# Reshaping a minibinder against XisI, substitution by substitution

A histidine sits between a phenylalanine and a proline in a loop of the bacterial protein XisI, offering both a ring to lean against and nitrogens to hydrogen-bond with. XisI was the target here, and the binder was a helical miniprotein of 89 residues. Every structure and every change in binding below was computed, and none was measured in the lab.

Target sequence: MDRIAKYREIVQKVVREYATHKPYHGQIDIGTIIDSERDRYLVLQVGWDEVRRVHGCTVHIDIISDKVWIQYDGSSYPVAEALMEAGIPREDIVLGFHPENLRQYTGFAVS

Starting binder: SKEIFKELMPYIRYLIQKYKRIAERSRKGYDELKQLINKLDELLKIVERYLKDGDGKDEEEDEEFIKMIISLIDKVIYEFNIKILIDLL

Predicted complex (target, then binder):
Amino acid sequence: MDRIAKYREIVQKVVREYATHKPYHGQIDIGTIIDSERDRYLVLQVGWDEVRRVHGCTVHIDIISDKVWIQYDGSSYPVAEALMEAGIPREDIVLGFHPENLRQYTGFAVS
Amino acid sequence: SKEIFKELMPYIRYLIQKYKRIAERSRKGYDELKQLINKLDELLKIVERYLKDGDGKDEEEDEEFIKMIISLIDKVIYEFNIKILIDLL
Repeated sequence: MDRIAKYREIVQKVVREYATHKPYHGQIDIGTIIDSERDRYLVLQVGWDEVRRVHGCTVHIDIISDKVWIQYDGSSYPVAEALMEAGIPREDIVLGFHPENLRQYTGFAVS
Repeated sequence: SKEIFKELMPYIRYLIQKYKRIAERSRKGYDELKQLINKLDELLKIVERYLKDGDGKDEEEDEEFIKMIISLIDKVIYEFNIKILIDLL
């Protein structure tokens, strides 16, 4: 299996696992968006907590130029740690939520 | 090296403004969000002091300082993201 096909498999497994974690309160549906054609992988929550609308992305991962980009991480267990534990090396992970010029200081890839 | 600090400070200011707008819309958890925003205000002051005192410091010292600040910003972003998507907002 080539490296990118392996990364796609890992990312899909990670987002599906993160989608199994339910909030304590509310009537909230948690699901995944798995778009392997565009390499865009999301965990979404949709629902209500009383009269408050709950709608949002809890995890967003892209694969861009052979690297795994974490675009958003609202999880209690850092997505970067899960990706490294599953076999994606630190140099192939980008913390996309930081400006490019500051990424060299994160210990992950710049791009 | 010093140009990176000038990019770091606007980034922290951007996060402060972004999180203030989110906190103003919050009906729950405002005090917790305010505490996170105060942490960012403190980080900005720390960077400002480092720049005033740090002209002429070596490049390795600057890099270690920036890594420390980024690590602290990461923690604030994580805490904020969790709180704005679930029961605390």

In the starting model, the binder's first helix lay against the target's His98 loop and the helix bearing Asn101, Leu102 and Tyr105. Its third helix ran from target Tyr105 past Phe97 to the region around Tyr72 and Ser75. A script chose the substitutions, and each design was built on and compared with the current lead, initially the starting binder.

## Design 1: binder position 11

Leucine in place of Tyr11 gave the starting binder a large advantage in predicted binding. The tyrosine had hydrogen-bonded to target His98 and the backbone of Phe97 while resting against His98, Pro99 and Leu102. With leucine, the complex could not be modelled reliably. Leucine is shorter and has neither ring nor hydroxyl, which suggests that this spot needed more than a greasy side chain.

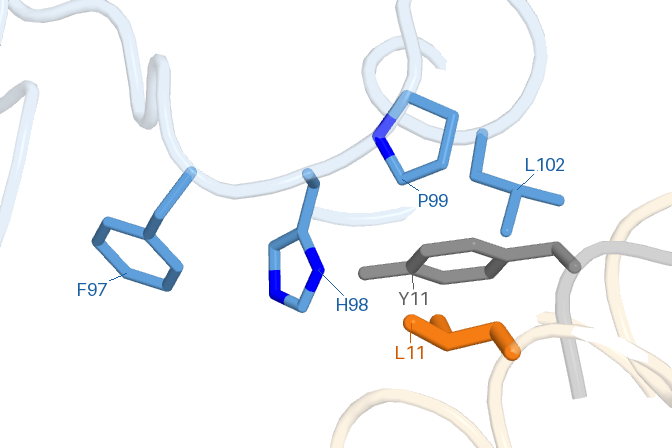
Leucine (orange, the new side chain) in place of Tyr11 (gray, the old one), with target Phe97, His98, Pro99 and Leu102 in blue. Only one of the repeated predictions is pictured each time, with dashes for its possible hydrogen bonds; the description keeps to bonds found in a majority of the models.

## Design 2: binder positions 11, 77, 78 and 89

With phenylalanine in place of Tyr11, glutamate in place of Ile77, phenylalanine in place of Tyr78 and tryptophan in place of Leu89, the variant was expected to bind far worse. No trustworthy pose emerged. Phenylalanine lacks the hydroxyl that Tyr11 used for hydrogen bonding, and glutamate put a charge where Ile77 had met target Phe97. Either could have hurt, but neither could be separated from the other substitutions.

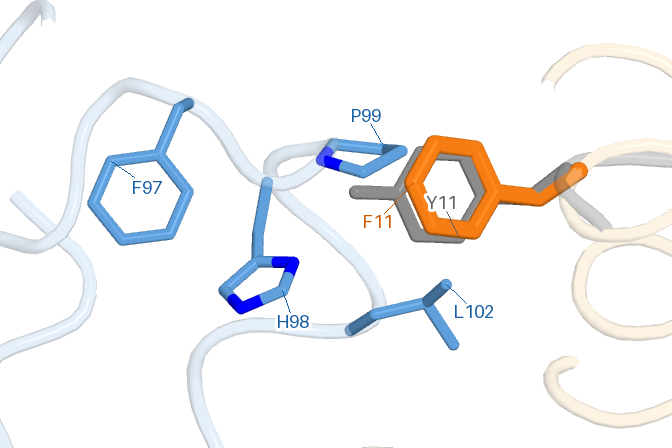
Phenylalanine in place of Tyr11, overlaid on the earlier design's pose, with target Phe97, His98, Pro99 and Leu102.

## Design 3: binder position 78

Histidine in place of Tyr78 was predicted to enhance affinity, and this design became the current lead. The tyrosine had lain against target Asp73 and Pro78. Histidine kept the Pro78 contact, met Ser75 and formed a hydrogen bond to that serine's backbone. A smaller, more polar ring plausibly suited this polar stretch of the target. Elsewhere, binder Asp74 came against target Phe97, and Tyr11 eased away from His98 while keeping its hydrogen bond.

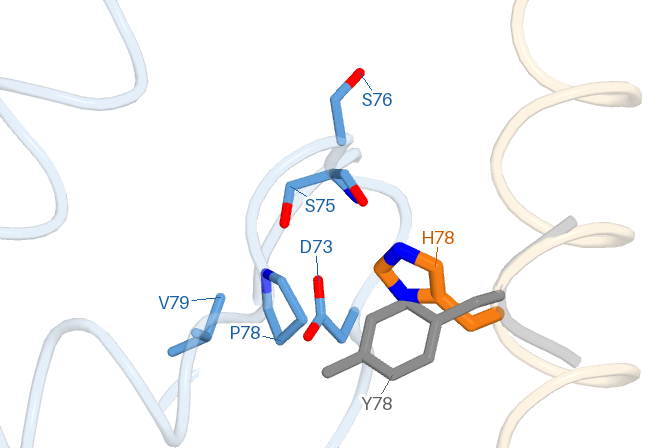
Histidine in place of Tyr78, with target Asp73, Ser75, Ser76 and Pro78.

## Design 4: binder positions 11, 63, 81 and 85

The variant with isoleucine in place of Tyr11, tyrosine in place of Glu63, methionine in place of Asn81 and serine in place of Leu85 showed far poorer predicted binding. Its position on the target was left uncertain. It gave up Tyr11's polar tip and the amide through which Asn81 had bonded to target Tyr72 and the backbone of Asp73. Contacts with target Tyr105 and Thr58 were also at stake. Design 1 suggested that losing Tyr11 might have been enough.

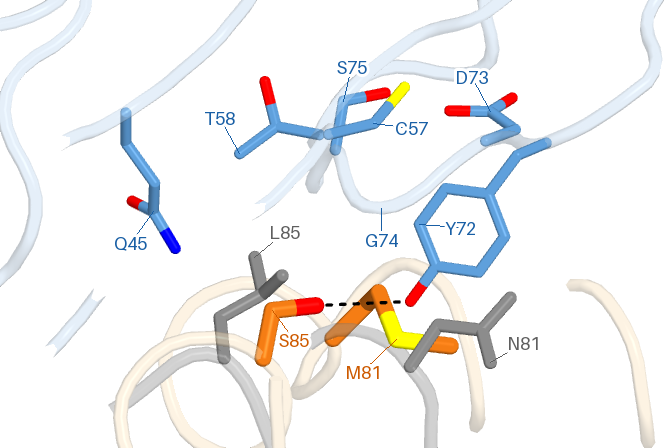
Methionine in place of Asn81 and serine in place of Leu85, with target Gln45, Thr58, Tyr72 and Asp73.

## Design 5: binder positions 82 and 88

The sequence containing tyrosine in place of Ile82 and proline in place of Leu88 was predicted to bind about as tightly as the current lead, and was not kept. The larger ring at 82 traded target Gly74 for Ser76, staying on Ser75. Position 88 went from grazing target residues 53 to 56 to grazing Asp49 and Arg52. These looked like exchanges of one modest contact for another.

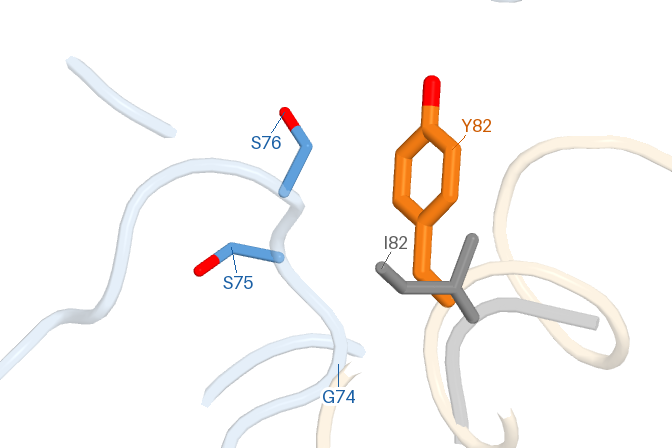
Tyrosine in place of Ile82, with target Gly74, Ser75 and Ser76.

## Design 6: binder position 7

Incorporating aspartate in place of Glu7 left predicted affinity about the same, so glutamate stayed. The shorter acid still hydrogen-bonded to target Asn101, although its close contact moved from Asn101 to Leu102. Either length could apparently deliver a carboxylate to the asparagine's amide.

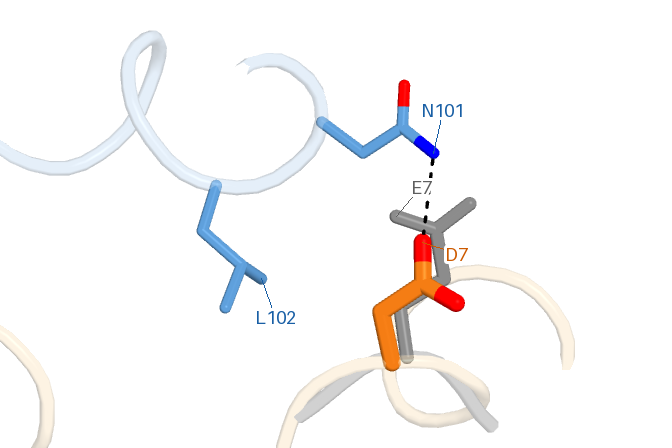
Aspartate in place of Glu7, with target Asn101 and Leu102.

## Design 7: binder positions 85 to 88

Glycine in place of Leu85, asparagine in place of Ile86, isoleucine in place of Asp87 and proline in place of Leu88 gave the variant the advantage in predicted binding. All four were carried into the new lead.

Leu85 had rested on target Thr58, whereas glycine hydrogen-bonded to Gln45 through its backbone. Positions 86 and 87 lost their faint contacts, and Pro88 only brushed target Asp49. Glycine's flexibility may have let the end of the helix settle closer, but the gain belonged to the group as a whole.

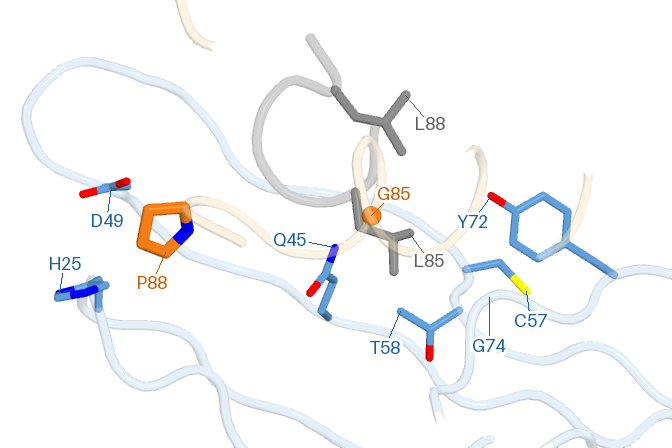
Glycine in place of Leu85 and proline in place of Leu88, with target Gln45, Asp49 and Thr58.

## Design 8: binder positions 4 and 10

With aspartate in place of Ile4 and aspartate in place of Pro10, the variant was predicted to bind better, and it took over as the current lead. Ile4 had made nonpolar contacts with target Asn101, Leu102 and Tyr105. Aspartate stayed against Tyr105 and hydrogen-bonded to both it and Asn101, whose hydroxyl and amide are natural partners for a carboxylate.

Position 10 had no lasting contact with the target before or after. Still, removing a proline can steady a helix, so either substitution may have contributed.

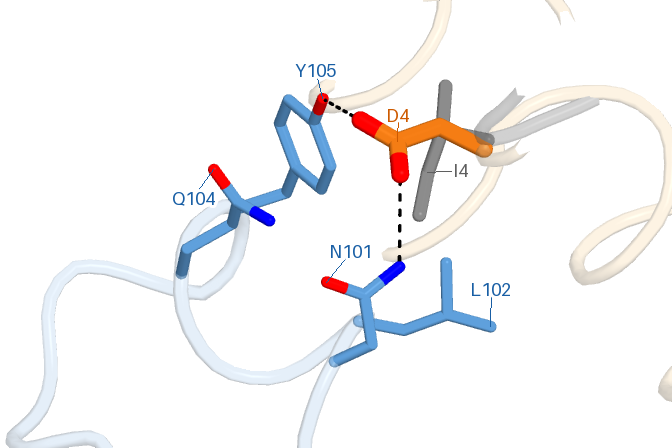
Aspartate in place of Ile4, with target Asn101, Leu102 and Tyr105.

## Design 9: binder position 82

Tyrosine in place of Ile82, this time alone, was predicted to preserve affinity and was not adopted. Isoleucine had touched target Ser75, and the ring spread over Gly74 and Ser76 as well. Binder Asp74 drew closer to target His98, but binder Arg27 approached the like-charged target Arg52. As in design 5, a bigger side chain over these small loop residues seemed to bring no net benefit.

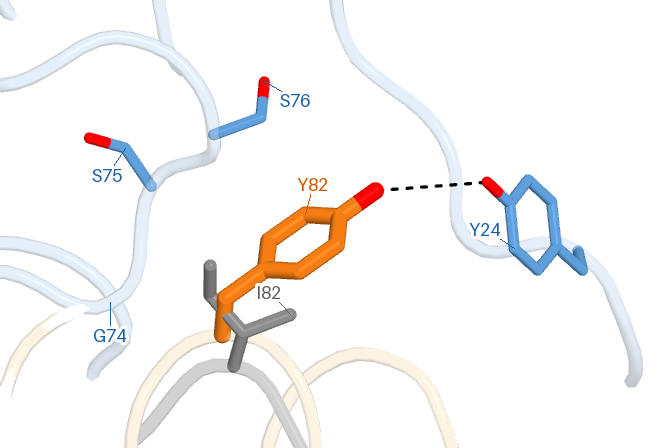
Tyrosine in place of Ile82, with target Gly74, Ser75 and Ser76.

## Design 10: binder position 57

The variant with tyrosine in place of Lys57 showed poorer predicted binding. Neither side chain at this loop position made steady contact with the target, so local contacts did not explain the result. Farther away, binder Asp4 lost its hydrogen bond to target Asn101, and binder Asp74 and Ile77 left Phe97. New contacts, including a salt bridge from binder Lys28 to target Asp49, apparently did not compensate.

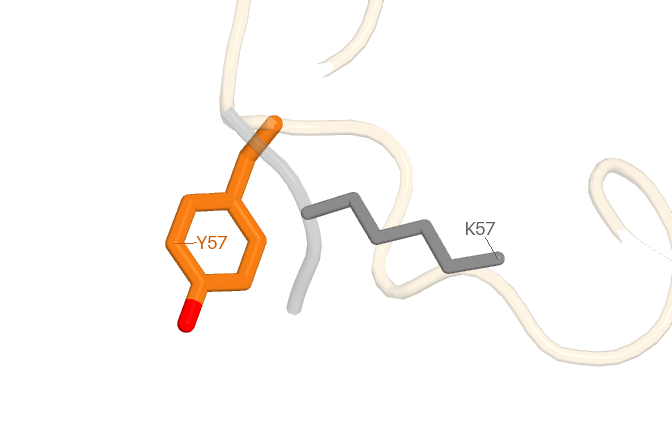
Tyrosine in place of Lys57, with the old binder overlaid on the new pose and no target residue near enough to draw.

## Design 11: binder position 62

The sequence containing threonine in place of Asp62 was computed to bind about as tightly as the current lead, which stayed in place. Neither residue engaged the target consistently, and the charge at this point in the third helix seemed to matter little.

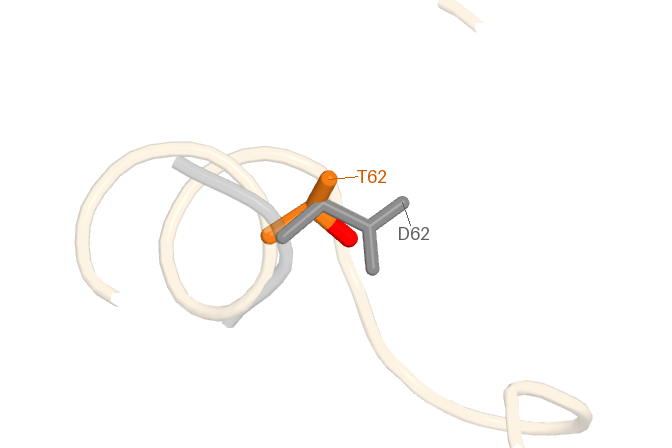
Threonine in place of Asp62, with no target residue near enough to draw.

## Design 12: binder position 66

Incorporating methionine in place of Ile66 did not appreciably alter predicted affinity, and isoleucine was retained. Both lay against target Tyr105, and binder Ile70 also reached that ring in the variant. The tyrosine appeared to accept either a branched or a flexible hydrophobic neighbor.

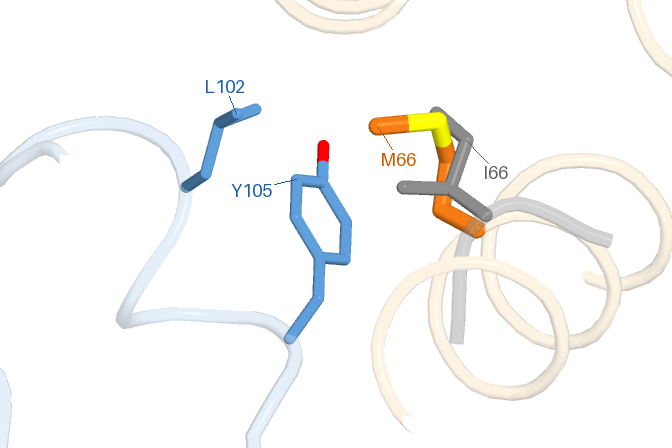
Methionine in place of Ile66, with target Leu102 and Tyr105.

## Design 13: binder positions 70, 74, 78 and 89

Leucine in place of Ile70, glutamate in place of Asp74, arginine in place of His78 and valine in place of Leu89 left the predicted advantage with the current lead. Leu70 still met target Leu102, Glu74 kept the hydrogen bond to His98, and Val89 lost a faint contact with Arg53.

In the current lead's model, binder His78 hydrogen-bonded to target Asp73. Arginine made that a salt bridge and also bonded to the backbone of Ser75. However, binder Ile77 lost target Phe97, and Asn81 lost Tyr72. The longer side chains may have gained their contacts at their neighbors' expense.

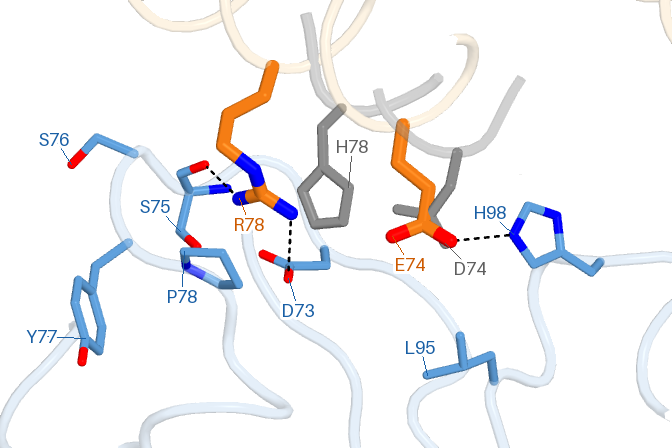
Arginine in place of His78 and glutamate in place of Asp74, with target Asp73, Ser75, Pro78 and His98.

## Design 14: binder positions 1, 8, 67 and 85

With phenylalanine in place of Ser1, tryptophan in place of Leu8, arginine in place of Lys67 and leucine in place of Gly85, the variant was expected to bind far worse. The model found no dependable arrangement for the pair. Leu8 had sat against target Leu102, where tryptophan may have been too bulky. Position 85 had bonded to target Gln45, and positions 1 and 67 had been near Tyr105, so the cause remained open.

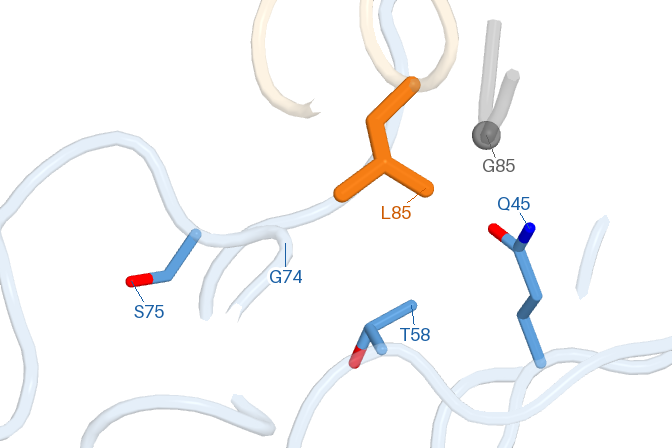
Leucine in place of Gly85, with target Gln45, Thr58, Gly74 and Ser75.

## Design 15: binder positions 7 and 81

Tyrosine in place of Glu7, together with glutamine in place of Asn81, was predicted to lower affinity sharply. Tyr7 touched target Asn101 without hydrogen-bonding to it. Gln81 lay against target Tyr72, Asp73 and Gly74 but made none of asparagine's hydrogen bonds, perhaps because the extra carbon misplaced its amide. Binder Asp4 also lost its bond to Asn101, and Ile77 left Phe97. With polar contacts lost at both ends of the interface, neither substitution could be singled out.

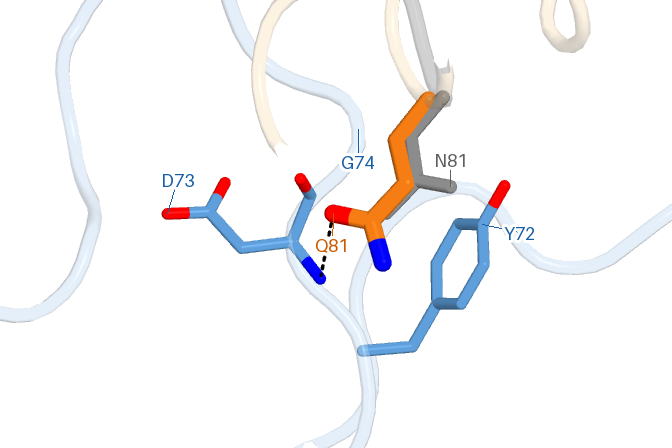
Glutamine in place of Asn81, with target Tyr72, Asp73 and Gly74.

## Design 16: binder positions 9 and 80

The variant with isoleucine in place of Met9 and histidine in place of Phe80 showed far poorer predicted binding. Neither position had a stable contact with the target, before or after. Yet the binder moved, losing Asp4's bond to target Asn101 and the contacts of Asp74 and Ile77 with target Phe97. The original residues may have helped hold the binder's helices in register, although the interface contacts could not establish that.

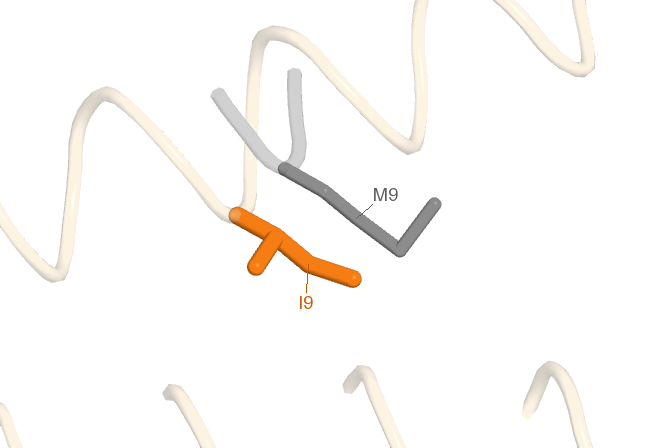
Isoleucine in place of Met9, with no target residue near enough to draw.

## Design 17: binder positions 67, 77, 81 and 88

The sequence containing arginine in place of Lys67, glutamate in place of Ile77, phenylalanine in place of Asn81 and glycine in place of Pro88 was predicted to bind far more loosely. Arg67 stayed on target Tyr105, but Glu77 no longer met Phe97, and Gly88 lost proline's contacts with Asp49 and Arg52. Phe81, with no polar group on its ring, left target Tyr72 for residues 74 to 76.

The binder shifted, and even Tyr11 lost its bond to the backbone of target Phe97. Mismatched chemistry at 77 and 81 was a plausible cause, though it was not tested alone.

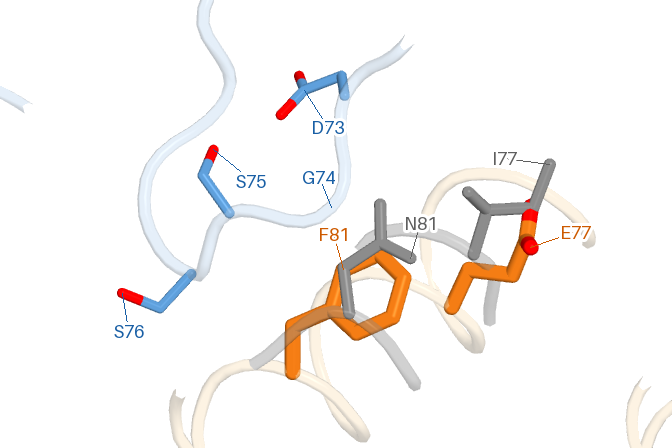
Phenylalanine in place of Asn81 and glutamate in place of Ile77, with the old binder overlaid on the new pose, beside target Asp73, Gly74, Ser75 and Ser76.

## The final design

Design 8 was the best overall, with a confidently modelled interface and far better predicted binding than the start. It carried Asp4, Asp10, His78, Gly85, Asn86, Ile87 and Pro88.

Final binder: SKEDFKELMDYIRYLIQKYKRIAERSRKGYDELKQLINKLDELLKIVERYLKDGDGKDEEEDEEFIKMIISLIDKVIHEFNIKIGNIPL

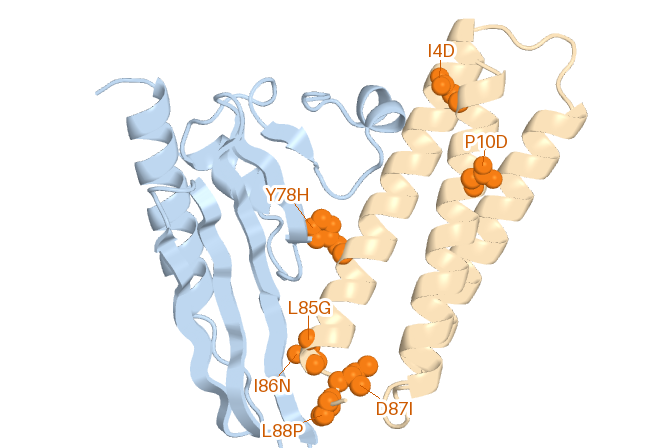
The final complex, with the target in pale blue, the binder in pale orange and the side chains that differ from the start as orange spheres.

## What XisI wants from a binder

The predictions favored tyrosine at binder position 11, able to lie against target Pro99 and Leu102 while hydrogen-bonding to His98 and the backbone of Phe97. Around it, they favored hydrophobic side chains at binder positions 8 and 70 for target Leu102, at 66 for Tyr105 and at 77 for Phe97.

The favored polar contacts came from compact side chains: acids at binder positions 4 and 7 for target Asn101, aspartate at 74 for His98, histidine at 78 near Asp73 and Ser75, and asparagine at 81 for Tyr72. The preferred tail had Gly85 beside target Gln45 and Pro88 against Asp49 and Arg52. Of the gains, only histidine's was isolated, and much of the remaining evidence came from grouped substitutions.

The predictions argued against replacing Tyr11 or Asn81, putting a charge at 77, or accepting a new salt bridge at the cost of contact with target Phe97. Extra bulk at 82 offered no computed gain. Residues away from the interface also called for care, since changing binder Lys57, or Met9 and Phe80 together, weakened predicted binding.